# Swapping side chains on a minibinder against an Acinetobacter oxidoreductase

The target was the FMN-dependent NADH:quinone oxidoreductase from Acinetobacter: MKLLHIDSSILGENSVSRQLSAEIVAQLQKKHANLEVEYLDLGTTDIPHLTQEILLGQDIEQSKLGEDLVDQYLSADLIVLGAAMYNFSISSNLKAWVDRIAIAGKTFKYTADGAVGLADKIQKVYIASSRGGIYGEKSPIDFQEAFLKQIFNFTGVTNIDVIRAEGVNLSPENRAKAVAETLDAIHKL

The starting design was a 90-residue minibinder: MSEKRSLSKEEIDALLDEIQEGPAVTRELMARLAAGESSEAIDASRERLETIIEKAEYLLQHIDPNRNGPAFAMAQFYINGYRTALEAAR

Structure prediction before any mutation:
């Protein structure tokens, strides 16, 4: 069983989402004795902005990177994604990754009846979500969770758990409470 | 032709499957050119991309963008990139 662990926070060691994603991986490793974990840190991986040359296959090196990212994505049984909210949505480095894995004919395809996902091997996605303020569930300005769910759904993955820490920048007390409550939820997986 | 006939869902799906291989075929062509592969290998990739362009043109002529909007938009967007790649390979 293969787990792809992705972190996208720009904050390094001070990141709540990195802490939560690592704890989800540790918890899943306790449940699955032979879990193979592959780590991708988007904070230290250079995925450039999408260009026409990349999208259409004309940039040989960048097209190869894109194919490797697609192969990595499609080969996973489980995904753990650490995502901090930036500007109501995802970080730019995470968007760069999204643009390289959501590929027509590879992770989804157009048909006469619309788009269908192709990521058949992925059984479940865990999103370790963090945000400085408090949004609650189904907030109309929370484009982070809605966007990430839509991307995974678009590639054919509907089994998604969001593990959410809110208010982490309101005070040190709020941060400690949010992290503690979220860690408790993770330990019940 | 005096009138445009409708494509079946199966015909549209088959065309879309081939058209969506275009970026991979483009990459193959560019890699073969950069590596200095034989003219036979390069010509094979070029011919494959030419076929994809012809199928995209055929799809665009035979589907209704109001009924197959995403398929039409995809083919329209990609076909010019495929043509540009062929010109670079001549």
């Amino acid at each position: 069983m293969k787990l792809l662990h992705i972190d996208s926070s720009i904050l390094g060691e001070n990141s709540v989402s990195r802490q939560l994603s690592a704890e989800i991986v540790a918890q899943l490793q306790k449940k699955h004795a032979n879990l193979e974990v592959e780590y991708l840190d988007l904070g230290t991986t250079d995925i450039p902005h999408l260009t026409q040359e990349i999208l259409l296959g004309q940039d040989i090196e960048q097209s190869k990177l894109g194919e490797d990212l697609v192969d990595q994505y499609l080969s996973a049984d489980l995904i753990v994604l650490g995502a901090a909210m930036y500007n109501f949505s995802i970080s730019s480095n995470l968007k760069a990754w999204v643009d390289r894995i959501a590929i027509a004919g590879k992770t989804f395809k157009y048909t006469a009846d619309g788009a269908v996902g192709l990521a058949d091997k992925i059984q479940k996605v865990y999103i370790a979500s963090s945000r400085g303020g408090i949004y609650g569930e189904k907030s109309p300005i929370d484009f982070q969770e809605a966007f990430l769910k839509q991307i995974f759904n678009f590639t054919g993955v509907t089994n998604i758990d969001v593990i959410r820490a809110e208010g982490v920048n309101l005070s040190p007390e709020n941060r400690a409470k949010a992290v503690a409550e979220t860690l408790d939820a993770i330990h019940k997986l | 032709m005096s009138e445009k006939r409708s494509l079946s869902k199966e015909e549209i799906d088959a065309l879309l499957d081939e058209i969506q291989e275009g970026p991979a075929v483009t990459r193959e062509l560019m890699a073969r050119l950069a590596a200095g592969e034989s003219s036979e290998a390069i010509d094979a990739s070029r011919e494959r991309l030419e076929t994809i362009i012809e199928k995209a043109e055929y799809l665009l002529q035979h589907i209704d963008p109001n009924r197959n909007g995403p398929a039409f938009a995809m083919a329209q967007f990609y076909i010019n990139g495929y043509r540009t790649a062929l010109e670079a390979a001549r």

The site spanned two stretches of the target. One ran from Q52 to E67, with helical L55, L56 and I60 flanking a loop at G57 and Q58. The other ran from A104 to D113, with K109 and Y110 on a strand between loops. The binder's first and third helices each touched both stretches. All structures and binding outcomes here were computed, not measured.

## K9W and P23Y

In helix 1, binder K9 formed a salt bridge with target D113, and P23 rested on target L56. Together, the swaps were predicted to weaken binding greatly against the incumbent, the best design so far.

W9 lost the salt bridge. Y23 spread across target L55 to G57, while binder R27 lost its backbone hydrogen bond to target G57. Either the lost charge or crowding by the tyrosine could have been responsible.

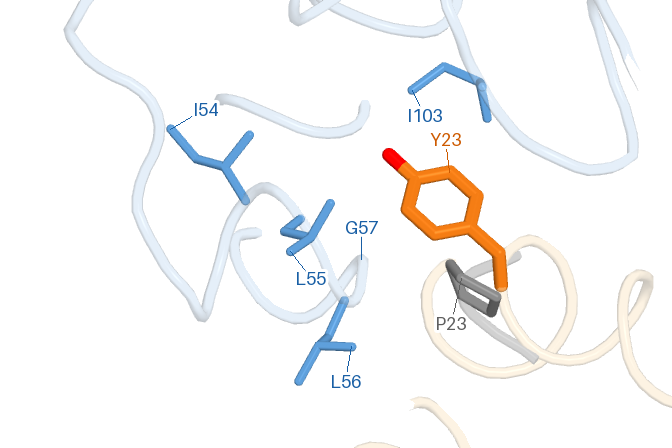
P23Y beside target L55, L56 and G57, with the old side chain gray, the new one orange and target residues blue. Each close-up shows one of several predicted models, with close polar atoms joined by dashes; a bond that most other predictions lack is treated as absent in the text.

## D13Q

Binder D13 touched target T111 and hydrogen-bonded to the backbone of A112. The prediction classed this candidate as affinity-reducing. Glutamine kept both interactions, and although binder Q20 slipped off target A104, the contacts offered no clear explanation.

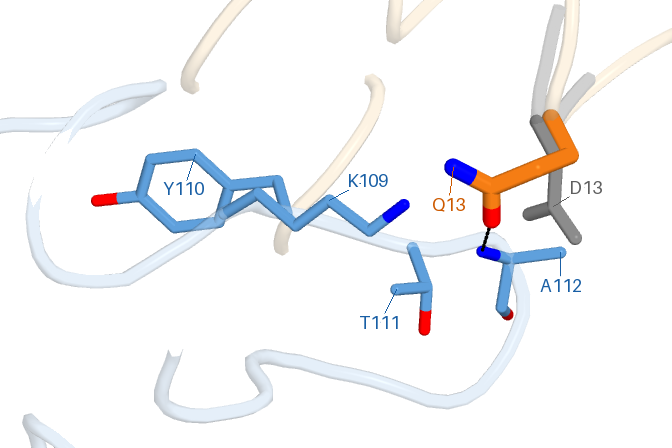
D13Q beside target T111 and A112.

## Q20I and E21Q

Binder Q20 lay against target A104, G105, K109 and Y110, hydrogen-bonding to the Y110 backbone, while E21 grazed target G105. Introducing both swaps brought a decline in predicted binding.

I20 retained only target A104 and G105, and Q21 made no lasting contact. Isoleucine's side chain cannot hydrogen-bond, a plausible cost, though neither swap was tested alone.

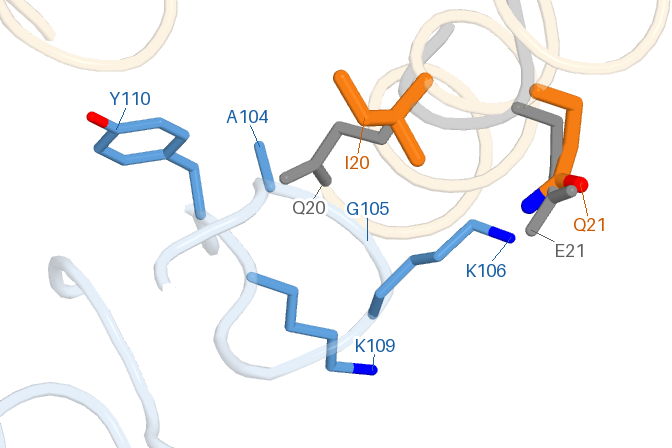
Q20I and E21Q near target A104, G105 and Y110.

## T26S and Y78N

Binder T26 touched target G57 and Q58, and Y78, in helix 3, leaned on target L56. This candidate showed essentially unchanged modelled binding, so the incumbent stayed.

S26 hydrogen-bonded to the backbone of target L56, which N78 still touched. New packing by binder A71, F77 and Y82 may have compensated for the smaller side chains.

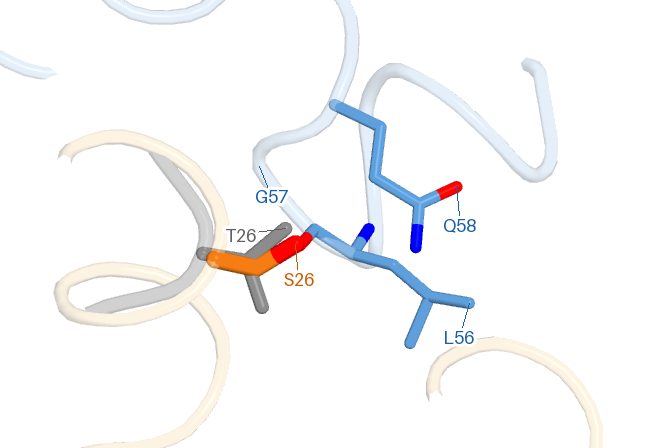
T26S beside target L56, G57 and Q58.

## L16M

Binder L16 sat against target Y110 and T111. Methionine here was computed to be a probable impairment. It lost target T111, while binder N68, P70 and Q20 each gave up an interaction, suggesting that branched leucine braced this patch better than a flexible chain.

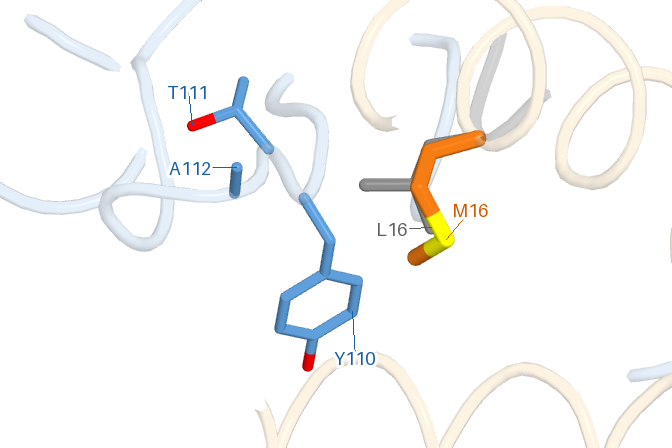
L16M beside target Y110, T111 and A112.

## Y78V and G81F

Binder Y78 contacted target L56, while G81 only brushed target L56 and Q58. The pair was predicted to weaken binding.

F81 reached target L55 and L56, but V78 fell out of contact, and binder Q20 and P23 lost packing. Moving the bulk a turn along helix 3 may have shifted how the binder sat.

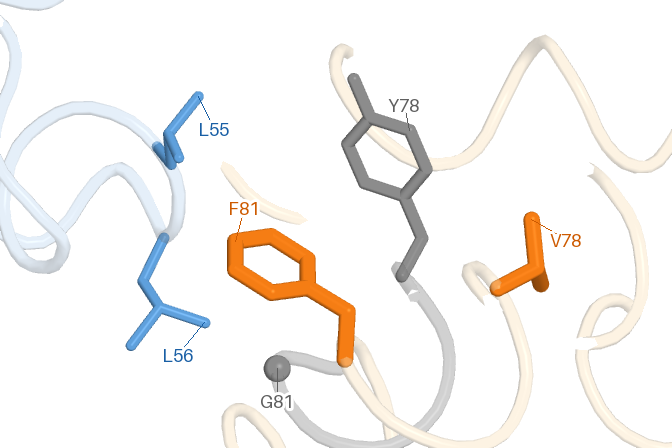
G81F and Y78V beside target L55 and L56.

## K9F and M30W

Binder K9 touched target A112 and paired with D113, while M30 lay against target Q58 and I60. The computed classification was affinity-reducing. Both aromatics kept their predecessors' neighbours, but the salt bridge disappeared. As with K9W, that loss was a likely contributor, confounded by a second swap.

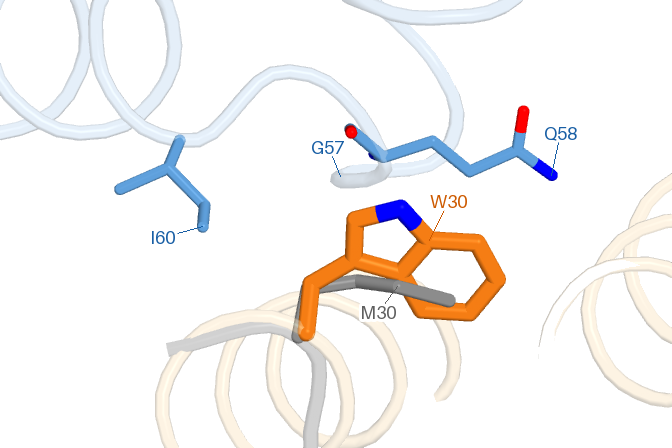
M30W beside target G57, Q58 and I60.

## Q20V and Y78M

Binder Q20 bonded to the backbone of target Y110, and Y78 met target L56. Introducing these swaps gave no real shift in predicted binding.

V20 lost the target strand, while M78 held L56. Binder A71 gained contact with target Y110 and the G81 backbone bonded to target Q58, perhaps offsetting the loss.

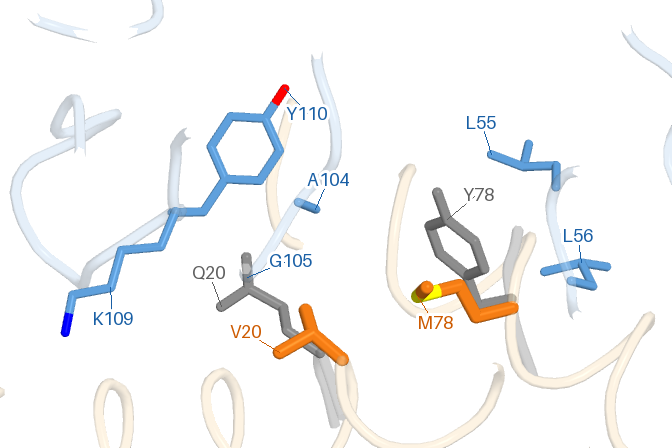
Q20V and Y78M with target L56, A104, G105 and Y110.

## R27Y and T84D

Binder R27 made a backbone hydrogen bond with target G57, touched S63 and K64, and formed a salt bridge with E67. Binder T84 skimmed target Q58. The candidate showed about the same modelled binding and was not kept.

Y27 gave up the salt bridge but reached target I60, and D84 had no stable partner. Gains and losses may have cancelled.

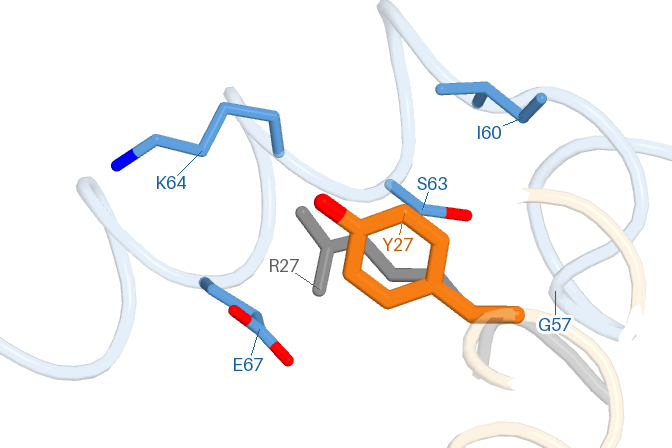
R27Y among target G57, I60, S63, K64 and E67.

## M74F

Binder M74 rested on target Y110. Phenylalanine was computed to be a probable wash. The ring kept Y110 and added target A104, so either hydrophobic side chain apparently covered this spot adequately.

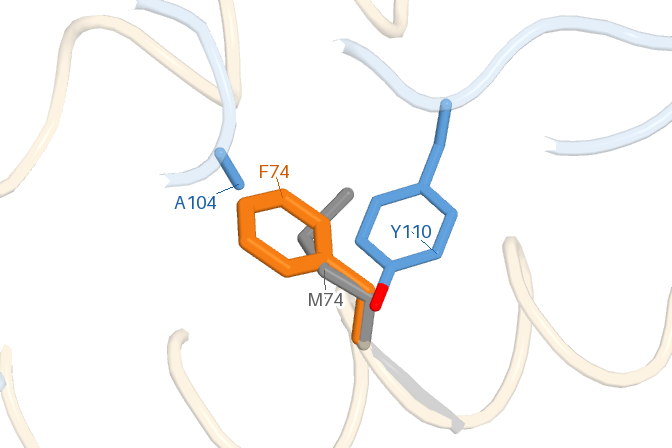
M74F beside target A104 and Y110.

## E21K and R27Y

Binder E21 scarcely reached target G105, and R27 paired with target E67. These swaps were predicted to strengthen binding, and the candidate became the incumbent.

Y27 again added target I60, a nonpolar surface suited to an aromatic ring, and the binder's G81 backbone bonded to target Q58. K21 made no persistent contact. The contrast with the earlier tyrosine candidate suggested that E21K helped or T84D hurt, possibly through longer-range electrostatics.

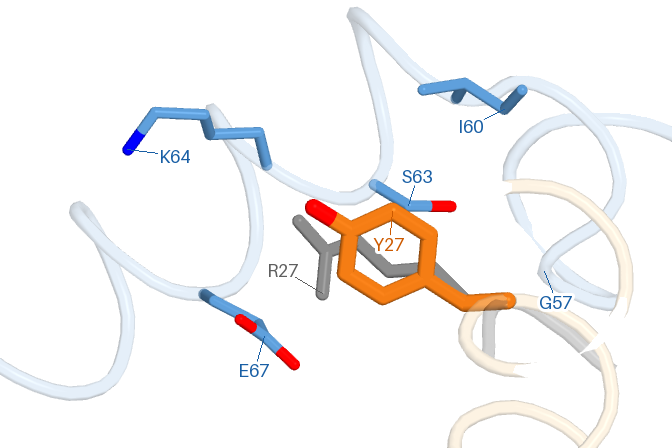
R27Y with target G57, I60 and E67.

## A85I

Binder A85, late in helix 3, only just reached target Q58. Isoleucine was classed as affinity-enhancing in the prediction and joined K21 and Y27 in the incumbent.

I85 packed against target L56 and Q58, probably filling space that alanine had left open. Binder M30, A71 and F77 also gained contacts, although Y27 and Y78 lost some packing and the G81 hydrogen bond disappeared.

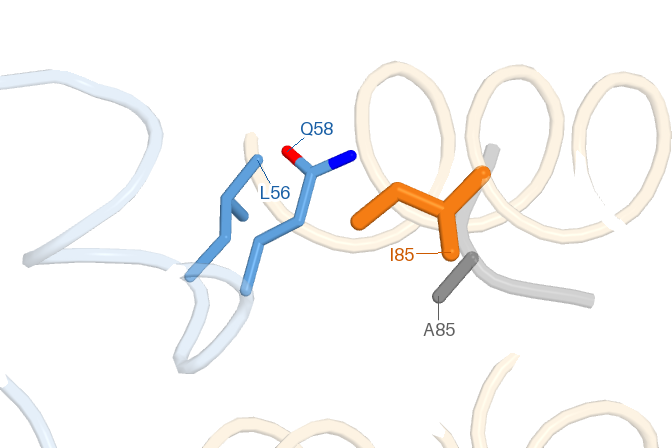
A85I beside target L56 and Q58.

## E28R and L33I

Neither E28 nor L33, both in binder helix 1, consistently touched the target. Swapping them brought no appreciable shift in expected binding. Their replacements also stayed off the interface, which probably explained the indifference.

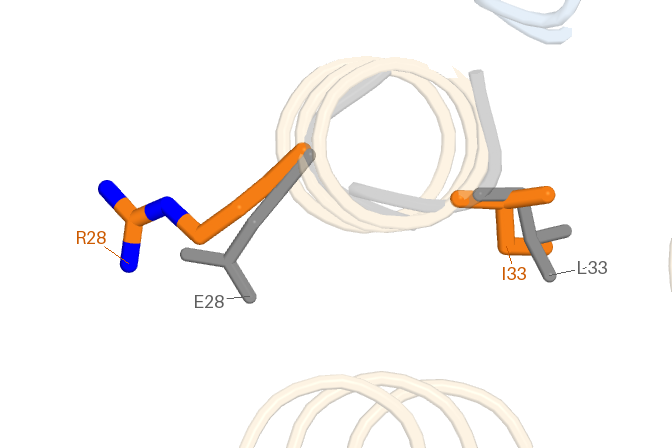
E28R and L33I, with no target residue near enough to draw.

## A31L

Binder A31 grazed target I60. The leucine candidate showed much the same predicted binding. L31 settled against I60, but binder Y78 lost target L56, so one hydrophobic contact may simply have replaced another.

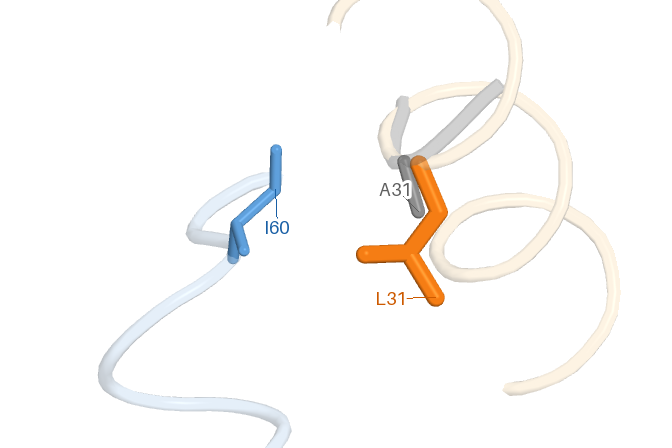
A31L beside target I60.

## Y27R

Binder Y27 lay along target I60, S63, K64 and E67, with its backbone bonded to G57. Restoring arginine was a probable impairment in the model.

R27 recovered the salt bridge to target E67 but lost I60, K64 and the G57 bond. This single swap supported tyrosine's own contribution in this background, where its broader packing seemed worth more than the charge pair.

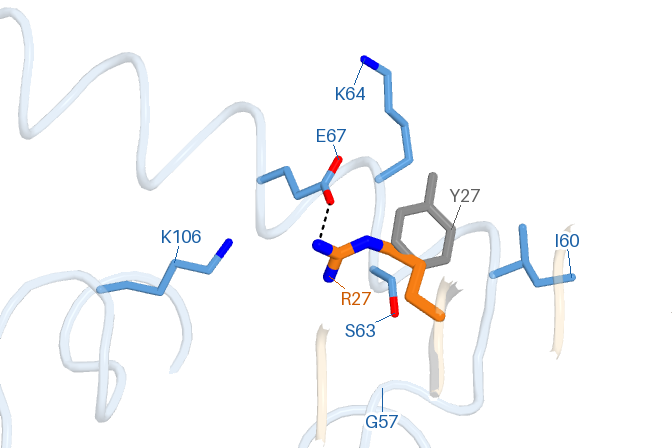
Y27R among target G57, I60, S63, K64 and E67.

## Y78F

Binder Y78 leaned on target L56. Removing its hydroxyl was predicted to leave binding about unchanged. F78 kept the contact, suggesting that the ring sufficed against a nonpolar leucine.

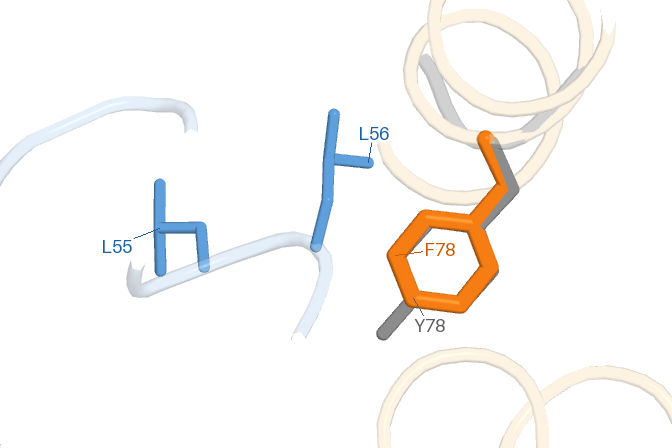
Y78F beside target L55 and L56.

## I85L

Binder I85 contacted target L56 and Q58. Leucine was computed to be affinity-neutral, so isoleucine stayed. L85 merely brushed target Q58. The contacts did not explain this tolerance, which cautioned against crediting the A85I gain to direct packing alone.

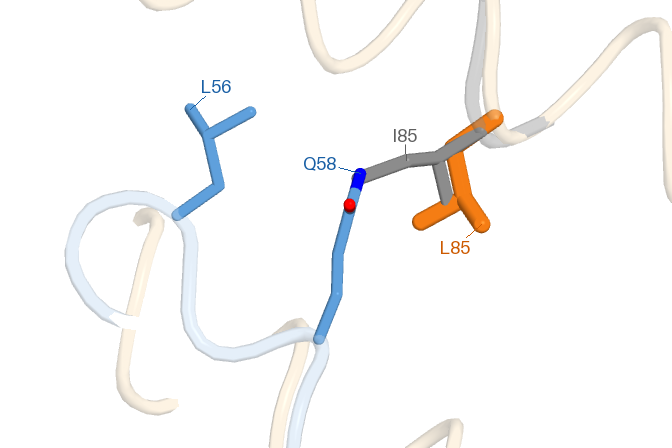
I85L near target L56 and Q58.

## E21K, R27Y and A85I together

The best design carried these three swaps and was predicted to bind far better than the start, with a confidently modelled interface: MSEKRSLSKEEIDALLDEIQKGPAVTYELMARLAAGESSEAIDASRERLETIIEKAEYLLQHIDPNRNGPAFAMAQFYINGYRTILEAAR

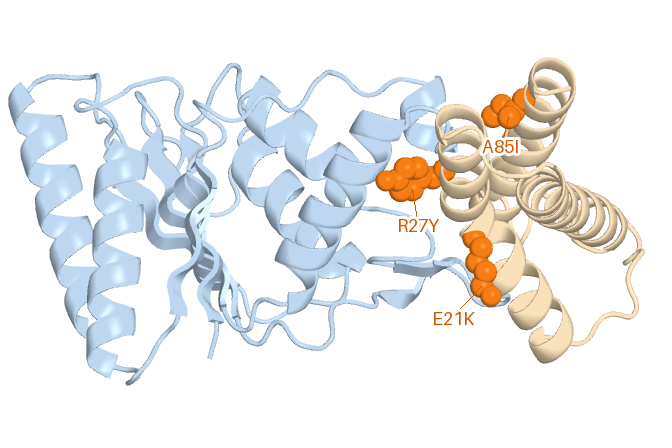
The final complex, with the target pale blue, the binder pale orange and the E21K, R27Y and A85I side chains as orange spheres.

Along target K109 to D113, the predictions favored keeping the binder's original chemistry: K9 and D17 for salt bridges, D13, Q20 and N68 for hydrogen bonds to the backbone, and L16 with a hydrophobic residue at 74 against target Y110. Across target L55 to E67, they favored tyrosine at binder position 27, accompanied here by K21, and isoleucine or leucine at 85. Binder P23, T26, M30, F77, Y78 and Y82 completed that face, with position 78 also accepting phenylalanine.

The predictions argued against D13Q and L16M and, less certainly because the swaps came in pairs, against aromatics at binder positions 9, 23, 30 and 81 or an uncompensated loss of the Q20 hydrogen bond. Extra contact alone, as at positions 31 and 74, did not improve predicted binding.